Q: The target is UPF0235 protein VDG1235_2232 from Verrucomicrobiota, or possibly one domain of it: MPSSPTSQHILSVKVLPNASRSEIAGWLEDGSLKIRIQSPPQDGKANKALIAFLAKETGVSKNQISIARGETSRQKLIAFERLSSSQWQRLPRP

The starting binder is a nanobody: QVQLVETGGGLVQPGGSLRLSCTASGFPFKGYVMTWYRQAPGKQRELVAVISGRDNFTNYTDSVRGRFTISRDNTKNMVYLQMNSLKPEDTAVYYCNVQPYDSWGQGTQVTVSS

Computed backbone of the complex, before any changes:
Amino acid sequence: MPSSPTSQHILSVKVLPNASRSEIAGWLEDGSLKIRIQSPPQDGKANKALIAFLAKETGVSKNQISIARGETSRQKLIAFERLSSSQWQRLPRP
Amino acid sequence: QVQLVETGGGLVQPGGSLRLSCTASGFPFKGYVMTWYRQAPGKQRELVAVISGRDNFTNYTDSVRGRFTISRDNTKNMVYLQMNSLKPEDTAVYYCNVQPYDSWGQGTQVTVSS
Repeated sequence: MPSSPTSQHILSVKVLPNASRSEIAGWLEDGSLKIRIQSPPQDGKANKALIAFLAKETGVSKNQISIARGETSRQKLIAFERLSSSQWQRLPRP
Repeated sequence: QVQLVETGGGLVQPGGSLRLSCTASGFPFKGYVMTWYRQAPGKQRELVAVISGRDNFTNYTDSVRGRFTISRDNTKNMVYLQMNSLKPEDTAVYYCNVQPYDSWGQGTQVTVSS
């Protein structure tokens, strides 16, 4: 059975920690996806929660997701490895 | 509707240079992450370079780092890829992409051969 093509994808996000639940809150005008994260603001915890949340939302493994820029910033670039178009399309469109 | 048009490909000798251009329309270009990908015959498409819209942060795959430069012109809705010190392994169709829309141009062929 042939597998679907996959590639690396880059997602710009704005992270709001200390939320009552983790959820996608829509696209900002600057092309960033606003994401509320149910996690304390300490960088390591919020980042780990963000990766877990995105893995669940797209259906990929956590090891396919990394923070390419903004490790200590609420504004981040997220890299997805080996992502199919159908997995990418599980995120909302602008 | 989103449209991306790549130009600037061609045949060049090893060690040569090419500048690719991507004209974008149909979305609010400023702010959006833009990328260049390439696909060689029989290979999977791979990311080559990325440029953010916010602070013009750039990053590259290891095989092109130091040789290729991605840039953008937000007034013209254009993204560029300056390719220097070209090698036969850079031969591929190069595609421009805008991430949130998952939209692709038709690509432009780059062939590095003596």

Where does it sit on the target?

A: It covers strand residues such as target I10, W27, R69 and L77, neighboring loops, and target W88 in a helix. The nanobody's framework takes part alongside its three CDR loops. All structures and binding effects here are computed, not measured. Numbering is sequential along each chain, with no antibody scheme.

Q: Does the T35W/P100W variant gain or lose affinity relative to the parent sequence, meaning the best design so far?

A: It loses a great deal of predicted affinity. In the parent, T35 in CDR1 only grazes target I10, while P100 in CDR3 rests against target W27 and P94. With both tryptophans, the nanobody has no reliable modelled placement. Excess bulk is a plausible cause, but neither change can be blamed separately. The parent stays.

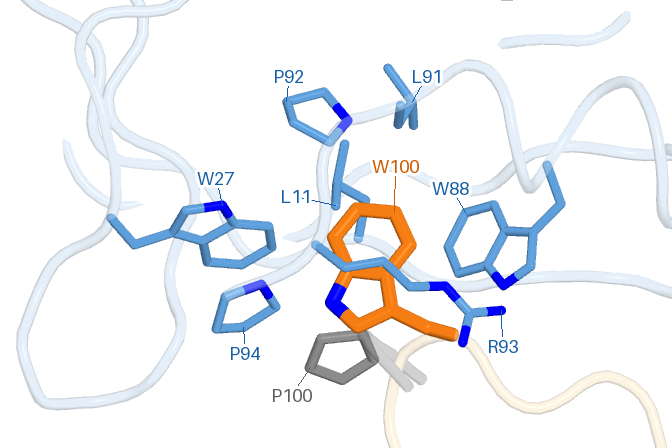
P100W near target W27, W88 and P94, with the old side chain gray, the new one orange and target residues blue. In every panel, a dashed line is a polar contact in that particular model; the description keeps to bonds found in a majority of the models.

Q: Is Q99V/P100F a gain, a loss or neutral for binding?

A: A large predicted loss, so it is set aside. Q99 in CDR3 lies against target H9, I10 and W88, with a backbone hydrogen bond to W88. The variant puts a branched hydrophobic residue there and replaces the rigid proline next door. No dependable arrangement emerges, perhaps because the loop's shape is disturbed.

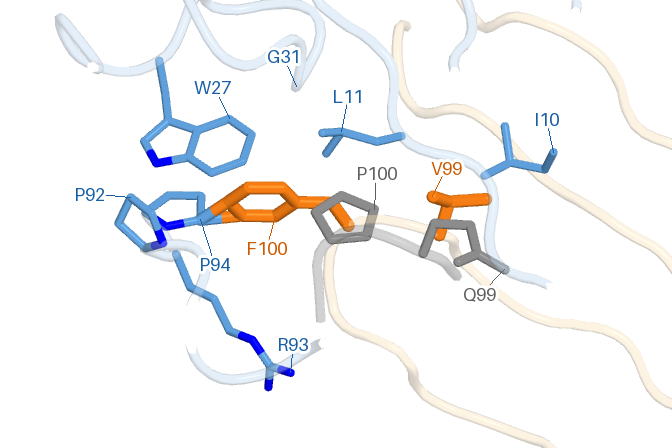
Q99V/P100F beside target I10, L11, W27 and P94.

Q: Would skipping Y32M/R54S mean missing a better binder?

A: No, it is predicted to bind about the same, and the parent stays. In CDR1, Y32 touches target G31, and methionine reaches target D30 too. In CDR2, serine gives up R54's salt bridge to target D30 and hydrogen bond to target Q75. Q99's backbone bond to target W88 also goes. Either those bonds add little, or the methionine offsets their loss.

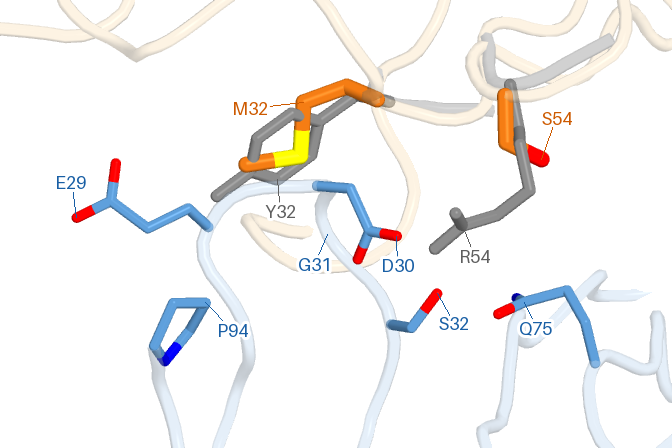
Y32M/R54S with target D30, G31 and Q75.

Q: What does R54F do to the strength of the complex?

A: It strengthens the modelled complex and joins the parent sequence. Phenylalanine cannot make arginine's polar bonds, but it still lies against target Q75. Elsewhere the framework engages further: Y37 meets target T6, Q44 meets target S7, and R45 forms a backbone-to-backbone hydrogen bond with that serine. The nanobody may settle differently with a neutral ring at 54.

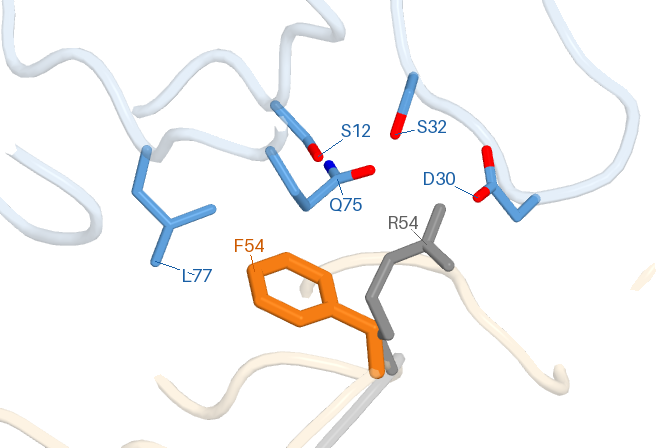
R54F among target D30, Q75 and L77.

Q: Does affinity rise or fall with P28Y/F57D?

A: Predicted affinity falls sharply, and neither change is kept. P28 in CDR1 only brushes target E29, whereas F57 in CDR2 leans on target R69 and L77. The variant cannot be placed with confidence. Putting a small charged group beside a leucine is a likely cost, although the tyrosine could also contribute.

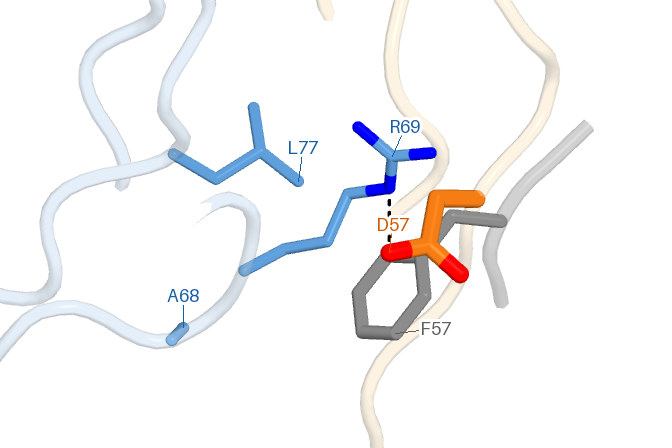
F57D facing target A68, R69 and L77.

Q: How would you label F54K: gain, loss or neutral?

A: A predicted loss, so F54 stays. Lysine restores the salt bridge to target D30 and the hydrogen bond to target Q75, yet the framework's new contacts with target T6 and S7 disappear. Both positive residues behave alike here, suggesting that this local pairing comes at the expense of fit elsewhere.

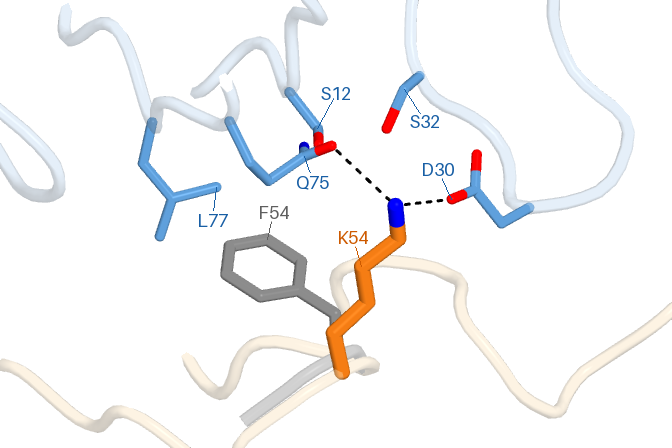
F54K among target D30, Q75 and L77.

Q: If I leave out P100F/Y101R, do I miss a better binder?

A: No, leave it out; predicted binding declines steeply. F100 reaches a hydrophobic group of target residues, L11, W27, W88 and L91. But both CDR3 positions let go of target P94, and R101 finds no stable partner. Framework contacts with target P5 and S7 are lost as well. The new packing apparently cannot repay those losses.

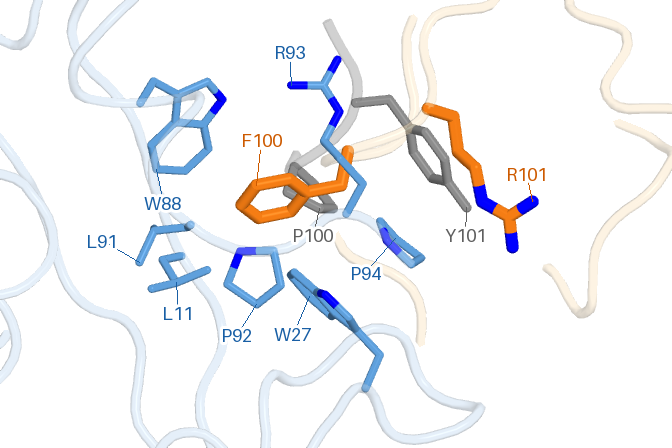
P100F/Y101R with target L11, W27, W88, L91 and P94.

Q: How does V33L affect the complex's strength?

A: It is predicted to weaken it, so valine stays. V33 in CDR1 sits just within reach of target I10, S12 and L77. Leucine makes fuller contact with target I10 and L77, and P100 gains target G31. However, V50 and Q99 lose target I10, and L47 loses its backbone hydrogen bond to target S7. The longer side chain may wedge its neighbors away.

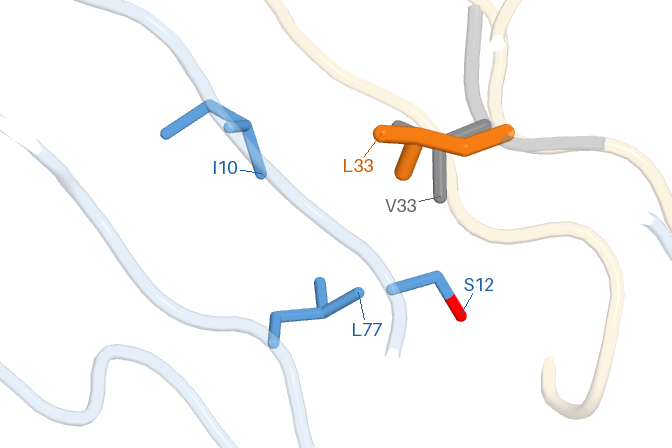
V33L beside target I10, S12 and L77.

Q: Does D55Q/P100L gain or lose affinity?

A: It loses heavily in the prediction and is not carried forward. Glutamine removes the charge that lets D55 in CDR2 pair with target R69, while leucine replaces the proline ring against target W27 and P94. There is no trustworthy structure to show which matters more.

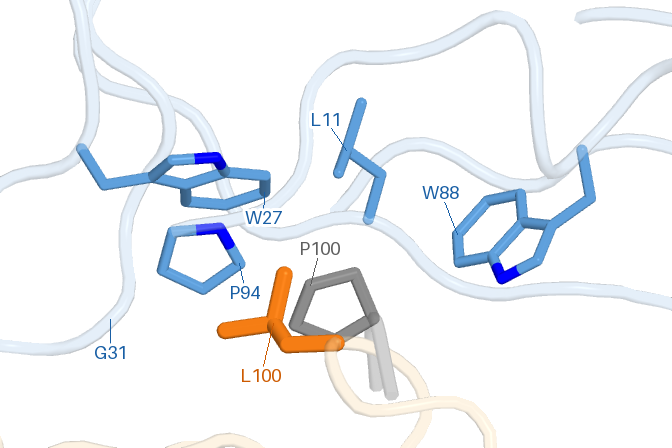
P100L near target W27, W88 and P94.

Q: Gain, loss or neutral for Y32T/F57Q?

A: A large computed loss, leaving the parent unchanged. In that parent, Y32 covers target D30 and G31, and F57 covers target R69 and L77. With smaller polar residues replacing both rings, the binding arrangement becomes uncertain. This again suggests that 57 needs a ring, though the change is not isolated.

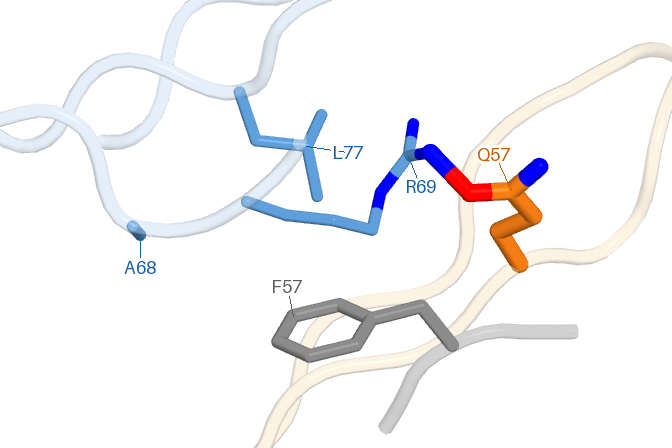
F57Q facing target A68, R69 and L77.

Q: Would dropping Y32K cost me a better binder?

A: No, drop it; binding is expected to decline. Lysine keeps the contacts with target D30 and G31 and adds a hydrogen bond to the backbone of target E29. Meanwhile D102 in CDR3 trades its hydrogen bond to target Q89 for contact with target W88. A positive charge looks suited to this acidic loop, and the contacts do not clearly explain the decline.

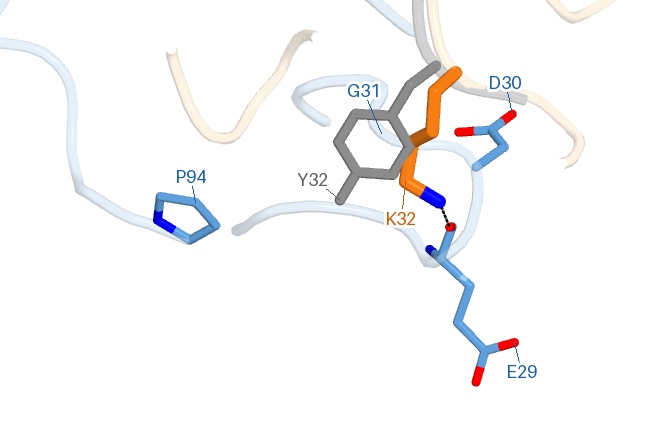
Y32K beside target E29, D30 and G31.

Q: What does F57W do to the strength of the complex?

A: Nothing notable in the prediction, so F57 stays. Tryptophan holds on to target R69 and L77 and extends to target A68, while V33 gains target I10. Against that, the binder loses side-chain packing on target T6 and S7 and the hydrogen bond to target Q89. A larger aromatic ring seems tolerated without net benefit.

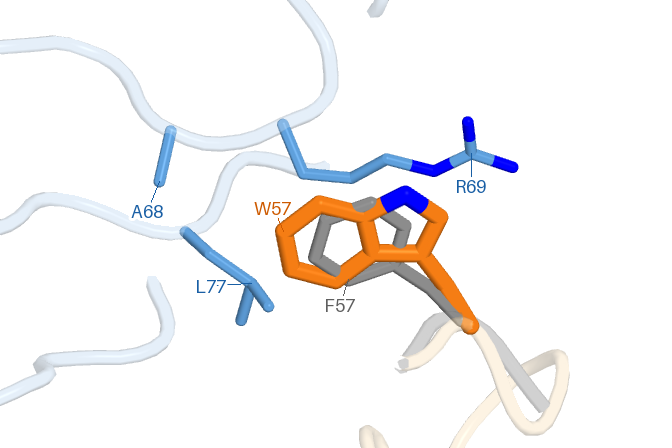
F57W facing target A68, R69 and L77.

Q: Does S52A/Q99S lose or gain affinity against the parent sequence?

A: It gains predicted affinity, and both changes are carried forward. Position 52 in CDR2 only skims target L77, whether serine or alanine. Q99, which in this parent rests on target I10, becomes a serine that hydrogen bonds to that residue's backbone, although Q44 loses target S7. A short hydroxyl side chain reaching the strand is a plausible explanation, but the alanine may share the credit.

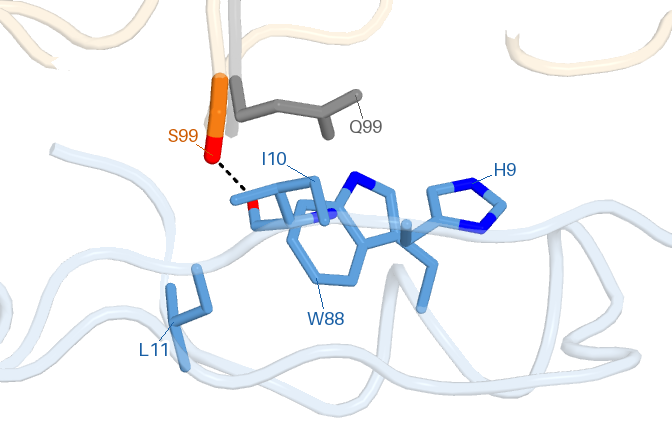
Q99S with target H9, I10, L11 and W88.

Q: Which label fits Y32P: gain, loss or neutral?

A: Loss, and a large one in predicted binding, so the parent stays. Tyrosine's packing on target D30 and G31 dwindles to a light touch with proline, though A52 now meets target L77. Proline offers less surface and restricts the backbone, which may leave CDR1 poorly seated.

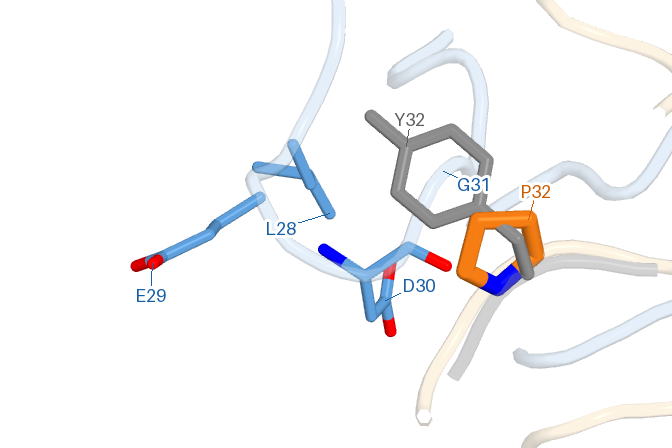
Y32P beside target E29, D30 and G31.

Q: Would passing over P28T/Y32P mean missing a better binder?

A: Yes, keep it; it is predicted to bind better and becomes the parent sequence. T28 hardly reaches target E29, like the proline before it, and P32 only grazes target D30. The new contacts come from the binder's unchanged F29, which now settles against target W27, D30 and G31. Since Y32P alone fares far worse, P28T makes the difference in this background. Moving the proline probably reshapes CDR1 to present F29, but the effect of P28T alone is unknown.

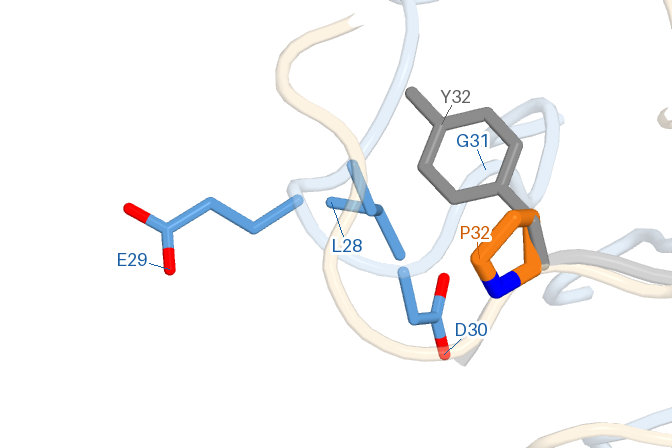
Y32P, from the P28T/Y32P variant, with target L28, E29, D30 and G31.

Q: How does Y101F affect the strength of the complex?

A: Its computed strength is about the same, so Y101 stays. Either ring lies against target P94, which suggests that the tyrosine's hydroxyl contributes little.

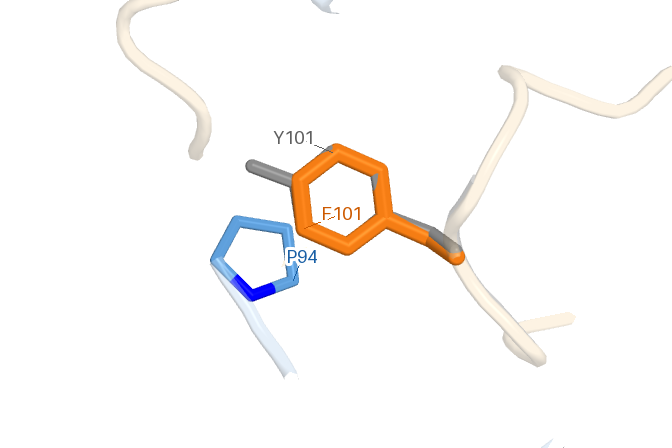
Y101F next to target P94.

Q: Which design is best overall?

A: The one carrying P28T/Y32P/S52A/R54F/Q99S. It is predicted to bind far better than the starting nanobody, with a confidently modelled interface.

Its sequence is: QVQLVETGGGLVQPGGSLRLSCTASGFTFKGPVMTWYRQAPGKQRELVAVIAGFDNFTNYTDSVRGRFTISRDNTKNMVYLQMNSLKPEDTAVYYCNVSPYDSWGQGTQVTVSS

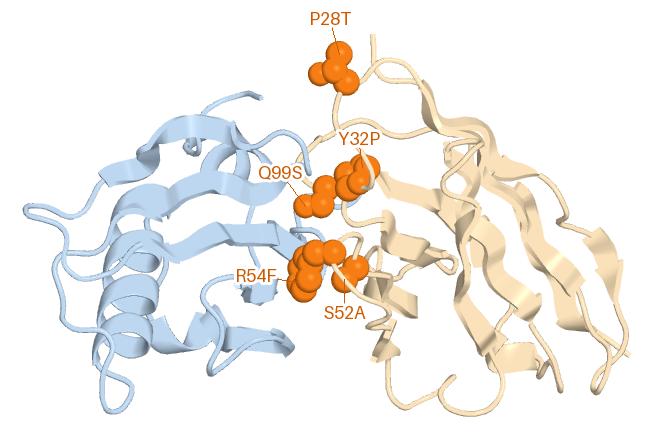
The whole final complex, with the target pale blue, the binder pale orange and side chains that differ from the start as orange spheres.

Q: What does this target want from a binder?

A: The predictions favor ring-shaped side chains on two patches. On one, F54 and an aromatic residue at 57 together cover target R69, Q75 and L77, with D55 supplying a salt bridge to R69. On the other, F29, P100 and an aromatic residue at 101 gather around target W27, W88 and P94, with F29 apparently positioned by T28 and P32 together.

Hydrogen bonds complete the favored interface. Framework Y37, R45 and L47 hold target S7 and Q8, a small polar S99 reaches the backbone of target I10, K30 pairs backbones with target E29, and D102 bonds to target S85 and Q89.

The predictions disfavor a positive charge at 54, leucine at 33, lysine at 32, and proline at 32 while P28 remains. Every variant that replaces P100 or makes 57 nonaromatic fares far worse, though each also carries another change. Overall, they favor side chains that let the rest of the interface stay seated, even at the price of a local salt bridge.